# Substitutions in a nanobody designed against RecX

The target was the regulatory protein RecX from Piscirickettsiaceae.

Target sequence: MESEQDKRQELAQQLESRAVYLLSMREHGRKELTNKLIQKIAGVEDYPGLVDFVLDKCVENNWLSDERYIETYVRQAMEKGQGPYKIRQTLRQRTHRDDLIDAYLAMDDSDWADLAKDALLKKYGEPVHSLERKEQARRMRFLQSRGFSQSQIWKAFN

Starting nanobody, numbered sequentially rather than by an antibody scheme: DVQLVESGGGLVQAGGSLRLSCAASGFTFSDAYMYWGRQAPGKGREWVSGINPDGSITAYASSVKGRFTISRDNAKNTLYLQMNNLKPEDTALYYCAKREDIDGDGNAYWGQGTQVTVSS

All structures and binding outcomes here were predicted computationally, and none was measured.

1. The first mutant had leucine in place of both Tyr35 in the nanobody's CDR1 and Asp103 in its CDR3. Tyr35 had rested against target Met25, and Asp103 had formed a salt bridge with target Arg94. Predicted binding was improved, and this mutant replaced the starting design as the reference for further substitutions. Leu35 still touched Met25, while Leu103 settled against target Tyr73, Gln76, Ala77 and Lys80. Covering their nonpolar parts was probably worth more than the salt bridge, although this mutant could not separate the two substitutions.

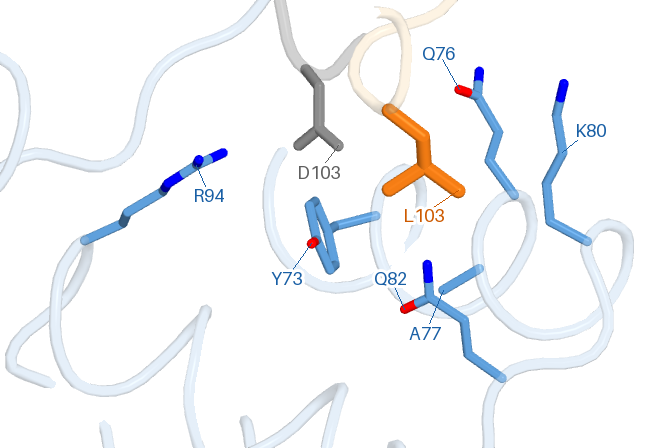
Leucine in place of Asp103 near target Tyr73, Gln76, Ala77, Lys80 and Arg94, with the old side chain gray, the new one orange and target residues blue. These views use one predicted model apiece and draw its polar contacts as dashes; the text counts only contacts that most of the models share.

2. Tyrosine was put in place of Asn52 in CDR2, and asparagine in place of Ile102 in CDR3. Asn52 had only grazed target Leu23 and Ser24, whereas Ile102 had lain against target Tyr69, Thr72, Tyr73 and Gln76. The pair was predicted to be severely damaging. No reliable binding arrangement emerged, so contacts could not explain the result, though the bulky tyrosine may have lacked room.

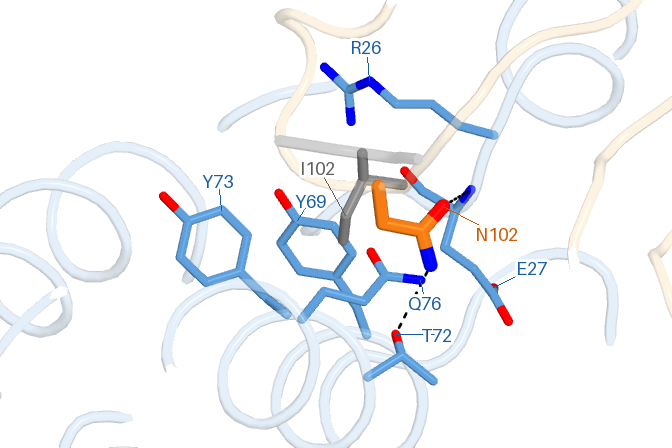
Asparagine in place of Ile102, near target Tyr69, Thr72, Tyr73 and Gln76.

3. This mutant carried phenylalanine in place of Tyr33, a CDR1 residue that covered target Ser24, Met25 and Arg26 and hydrogen-bonded to the backbone of target Glu27. Predicted binding was essentially unchanged, and the reference kept tyrosine. Phe33 touched all of these residues without the hydrogen bond, suggesting that the ring mattered more than its hydroxyl.

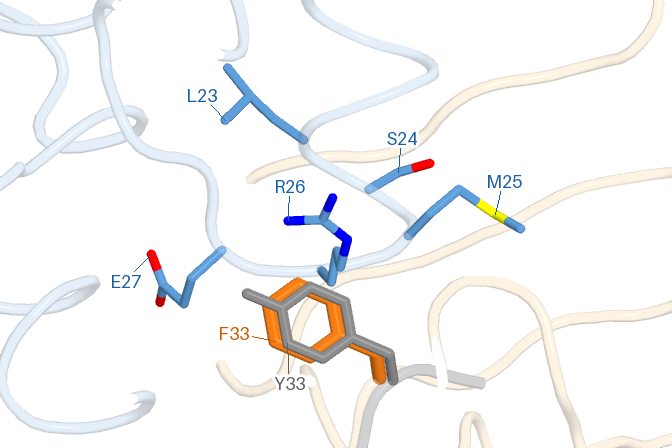
Phenylalanine in place of Tyr33, beside target Leu23 through Glu27.

4. Aspartate was introduced in place of Ile102, which had contacted the target helix at Tyr69, Thr72, Tyr73 and Gln76, with a backbone hydrogen bond to Gln76. The mutant came out ahead in the prediction and became the reference. Asp102 kept Thr72 and the backbone bond, reached target loop residues Arg26 and Glu27, and added hydrogen bonds to the Glu27 backbone and to Gln76. Elsewhere, binder Glu100 gained a salt bridge with target Lys80, and binder Leu103 a backbone hydrogen bond to target Arg94. A small polar side chain seemed to suit this spot between loop and helix better than a branched hydrocarbon.

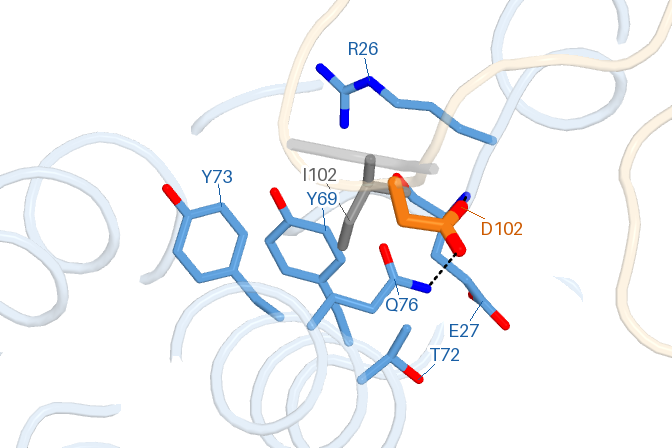
Aspartate in place of Ile102, with target Arg26, Glu27, Thr72 and Gln76.

5. Proline in place of Tyr33 was combined with glycine in place of Ser56 in CDR2. The tyrosine had spanned target Ser24 through Glu27, and the serine had brushed target Trp63. Predicted affinity was lower. Pro33 reached only target Met25, and binder Asp102 lost its bond to the target Glu27 backbone, while Gly56 remained marginal. Loss of the aromatic ring was the likelier cause, though it was not isolated.

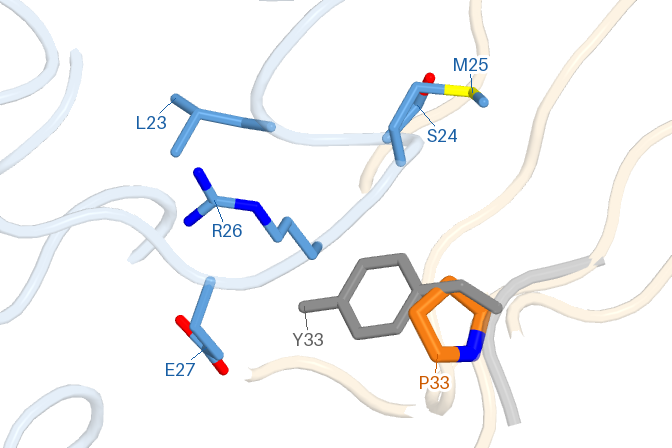
Proline in place of Tyr33, beside target Leu23 through Glu27.

6. The nanobody received glutamine in place of Tyr33 and tryptophan in place of Ile57. Tyr33 had covered target Ser24 through Glu27, and Ile57, in CDR2, had fitted against target Leu23, Ser24 and Trp63. Predicted binding was greatly reduced, and the complex could not be modelled with confidence. The missing ring at position 33, crowding at position 57, or both could have been responsible.

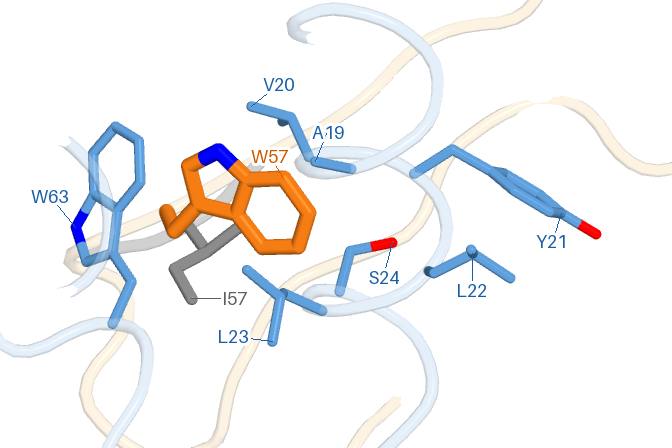
Tryptophan in place of Ile57, overlaid on the reference pose near target Leu23, Ser24 and Trp63.

7. Threonine stood in place of Ser56, which had made only glancing contact with target Trp63. The substitution was predicted to be tolerated, without benefit, and was not kept. Thr56 was just as peripheral, so its extra methyl group apparently found little to engage.

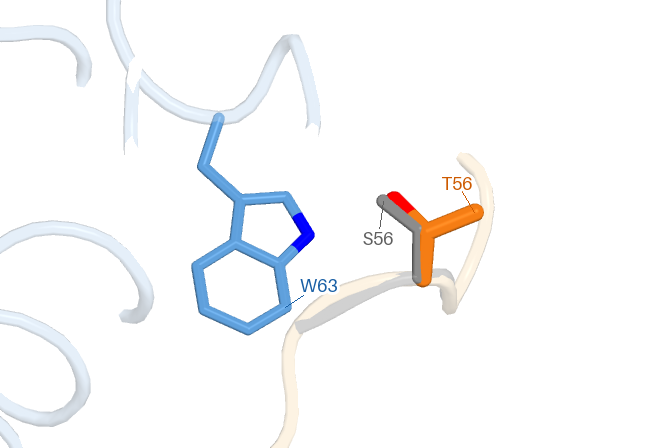
Threonine in place of Ser56, near target Trp63.

8. Asparagine was tried in place of Asp102, which had touched target Arg26, Glu27, Thr72 and Gln76. Predicted affinity was about the same, and aspartate stayed. Asn102 preserved the bond to the Glu27 backbone and the backbone bond to Gln76, though not the other Gln76 contacts. Negative charge therefore appeared dispensable here. The result also pointed toward binder Tyr52, alone or in combination, as the difficulty in mutant 2.

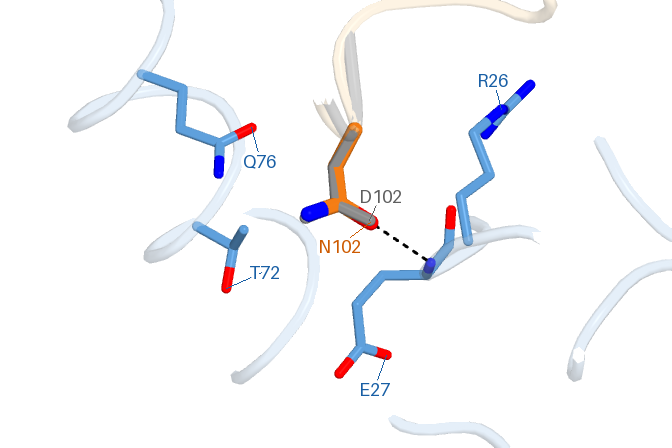
Asparagine in place of Asp102, among target Arg26, Glu27, Thr72 and Gln76.

9. Leucine went in place of both Tyr33, which had lain along target Ser24 through Glu27, and Ala59 of CDR2, which had sat against target Val20 and Tyr21. This mutant fell far behind in the prediction. It gave no dependable pose from which to read contacts. Leucine may have been a poor stand-in for a flat ring, too large for the alanine's space, or both.

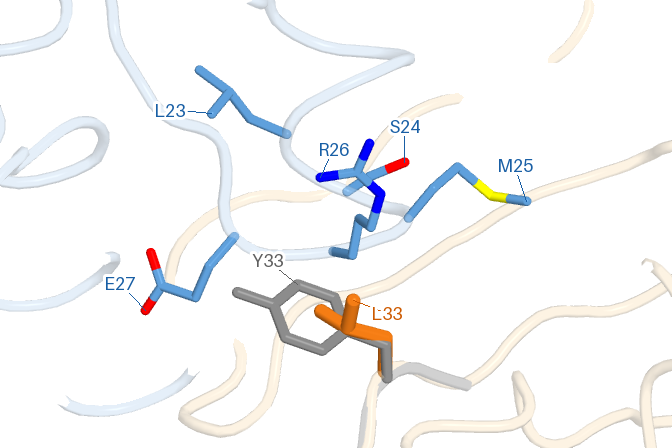
Leucine in place of Tyr33, overlaid on the reference pose beside target Leu23 through Glu27.

10. Tryptophan in place of Tyr33 came with threonine in place of Ile51 in CDR2. Tyr33 had contacted target Ser24 through Glu27, while Ile51 had scarcely reached Ser24. Together they were predicted to diminish binding. Trp33 covered the same stretch but hydrogen-bonded to the backbone of target Leu23 instead of Glu27, and Thr51 remained marginal. Binder Glu100 lost its salt bridge with target Lys80, and binder Asp102 its bond to the Glu27 backbone. The larger ring may have disturbed CDR3, though Thr51 could also have contributed.

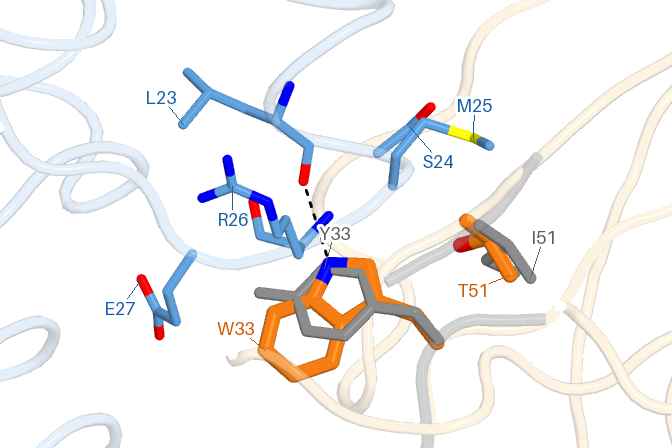
Tryptophan in place of Tyr33 and threonine in place of Ile51, with target Leu23 through Glu27.

11. Glycine was put in place of both Ser56, at the fringe of target Trp63, and Arg99, a CDR3 residue leaning on target Met25. Predicted affinity was much lower. Gly56 had no consistent contact and Gly99 hardly reached Met25. Binder Ile57 also left target Leu23 and Ser24, while framework Trp47 gained contacts with target Val20 and Ser24. Losing the long arginine side chain, or loosening two loops with glycine, plausibly shifted the interface.

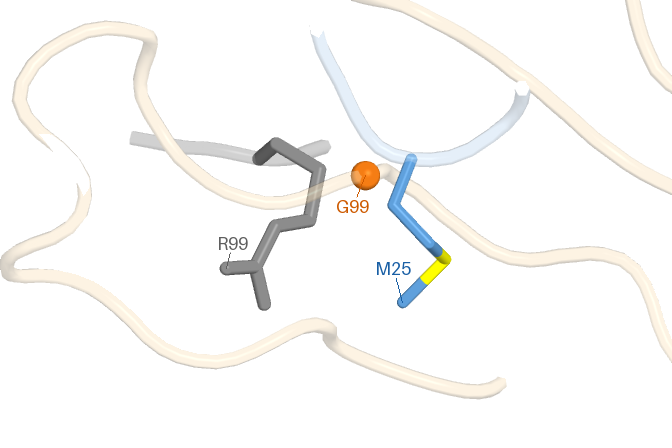
Glycine in place of Arg99, next to target Met25.

12. Aspartate returned in place of Leu103, which had nestled against target Tyr73, Gln76, Ala77 and Lys80. The reversion was predicted to be damaging. Asp103 regained the salt bridge with target Arg94 and made a backbone hydrogen bond to target Arg26, but gave up the helix contacts. Binder Glu100 and Asp101 both lost their salt bridges with Lys80. This single substitution supported the idea that nonpolar packing at position 103 helped seat CDR3.

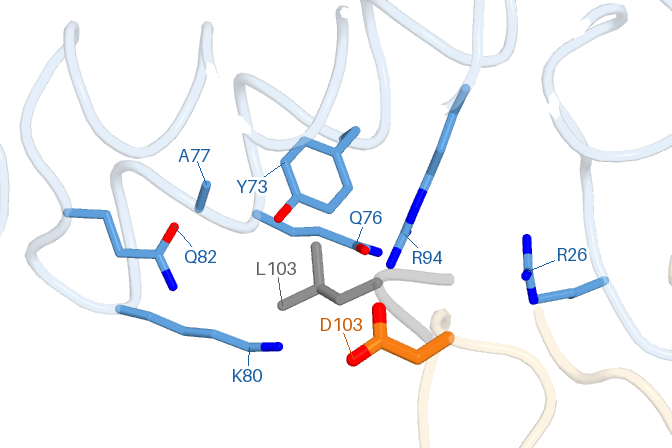
Aspartate in place of Leu103, with target Arg26, Tyr73, Gln76, Lys80 and Arg94.

13. This mutant had arginine in place of Thr58 in CDR2 and serine in place of Asp102. Thr58 had skimmed target Val20, and Asp102 had engaged target Arg26, Glu27, Thr72 and Gln76. The mutant came out about level in the prediction and was not adopted. Arg58 stayed peripheral, and Ser102 retained only the Arg26 contact and the backbone bond to Gln76. Unless arginine compensated, the aspartate's additional hydrogen bonds seemed to matter little.

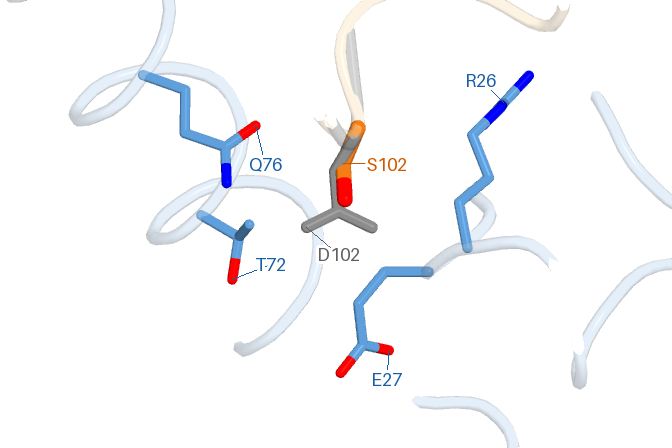
Serine in place of Asp102, among target Arg26, Glu27, Thr72 and Gln76.

14. Lysine was tested in place of Tyr33, whose ring had rested on target Ser24 through Glu27. Predicted binding was sharply reduced. Lys33 formed a salt bridge with Glu27 and a hydrogen bond to the target Leu23 backbone, but no longer covered Ser24 or Met25. Binder Ile57 lost target Leu23 and Ser24, and binder Ala59 lost target Tyr21. The new charge pair apparently could not make up for the lost packing.

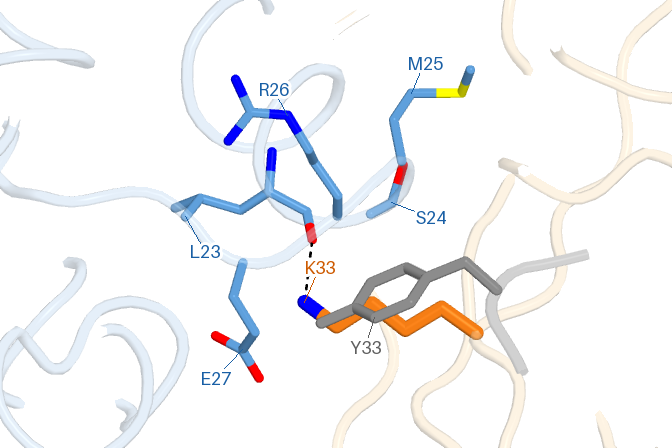
Lysine in place of Tyr33, beside target Leu23 through Glu27.

15. Lysine in place of Tyr33 was paired with methionine in place of Leu103. The tyrosine had covered target Ser24 through Glu27, and the leucine target Tyr73, Gln76, Ala77 and Lys80. Predicted affinity was far lower than for the reference. Met103 reproduced the leucine's contacts, whereas Lys33 again abandoned Ser24 and Met25, and CDR2 again lost packing. Given mutant 14, the lysine was probably enough to explain the loss.

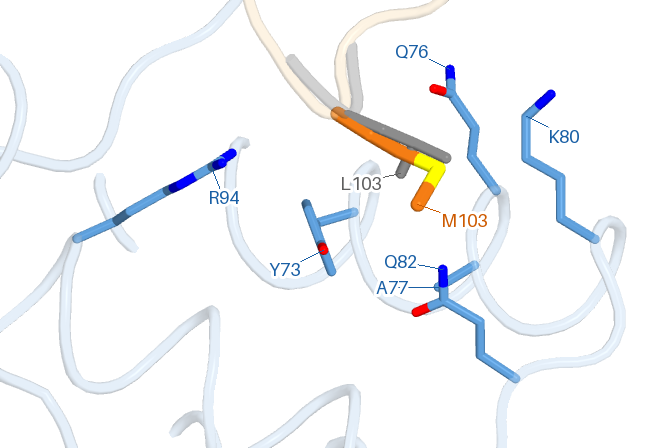
Methionine in place of Leu103, near target Tyr73, Gln76, Ala77, Lys80 and Arg94.

16. Isoleucine in place of Ser56 accompanied tryptophan in place of Glu100 in CDR3. Ser56 had lightly touched target Trp63, and Glu100 had formed a salt bridge with target Lys80. The mutant came out behind in the prediction. Ile56 still only grazed Trp63, Trp100 found no stable partner, and binder Tyr33 and Asp102 each lost an interaction with target Glu27. The missing salt bridge was a plausible cause, although neither substitution was tested alone.

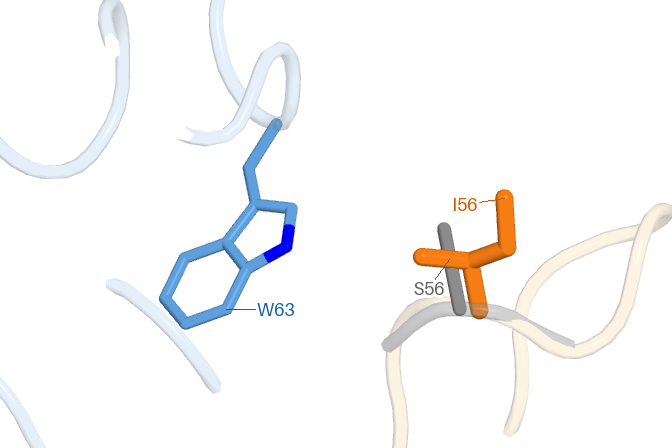
Isoleucine in place of Ser56, near target Trp63.

The best design overall was mutant 4, with leucine in place of Tyr35, aspartate in place of Ile102 and leucine in place of Asp103. Its interface was modelled with confidence, and its predicted binding was improved over the starting nanobody.

Final sequence: DVQLVESGGGLVQAGGSLRLSCAASGFTFSDAYMLWGRQAPGKGREWVSGINPDGSITAYASSVKGRFTISRDNAKNTLYLQMNNLKPEDTALYYCAKREDDLGDGNAYWGQGTQVTVSS

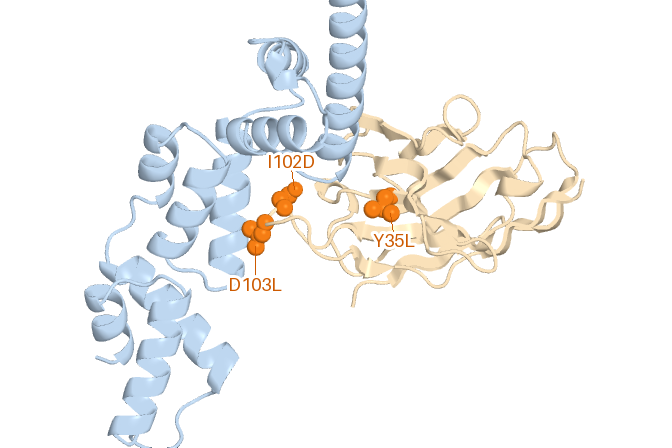
The whole final complex, with the target pale blue, the nanobody pale orange and side chains differing from the start as orange spheres.

The predictions favored tyrosine or phenylalanine at binder position 33, lying across target Ser24 through Glu27. At position 103 they favored nonpolar leucine over aspartate, against the target helix from Tyr73 to Lys80. Position 102 suited a small polar residue: aspartate, asparagine or, in a double mutant, serine. In the final model, acidic CDR3 residues met basic target residues, with binder Glu100 and Asp101 pairing with target Lys80, and binder Asp105 with target Arg26 and Lys36, despite the like charge of target Glu32 nearby.

The remaining packing came from binder Leu35 and Arg99 on target Met25, binder Ile57 on target Leu23, Ser24 and Trp63, and binder Trp47 and Ala59 around target Tyr21, though none was varied alone. Peripheral positions 56 and 58 offered no predicted gain. The predictions argued most clearly against trading packing for a salt bridge at position 33 or 103. Less certainly, because the evidence came from double mutants, they disfavored proline, glutamine, leucine or tryptophan at position 33, extra bulk at 52, 57 or 59, and removal of binder Arg99 or Glu100.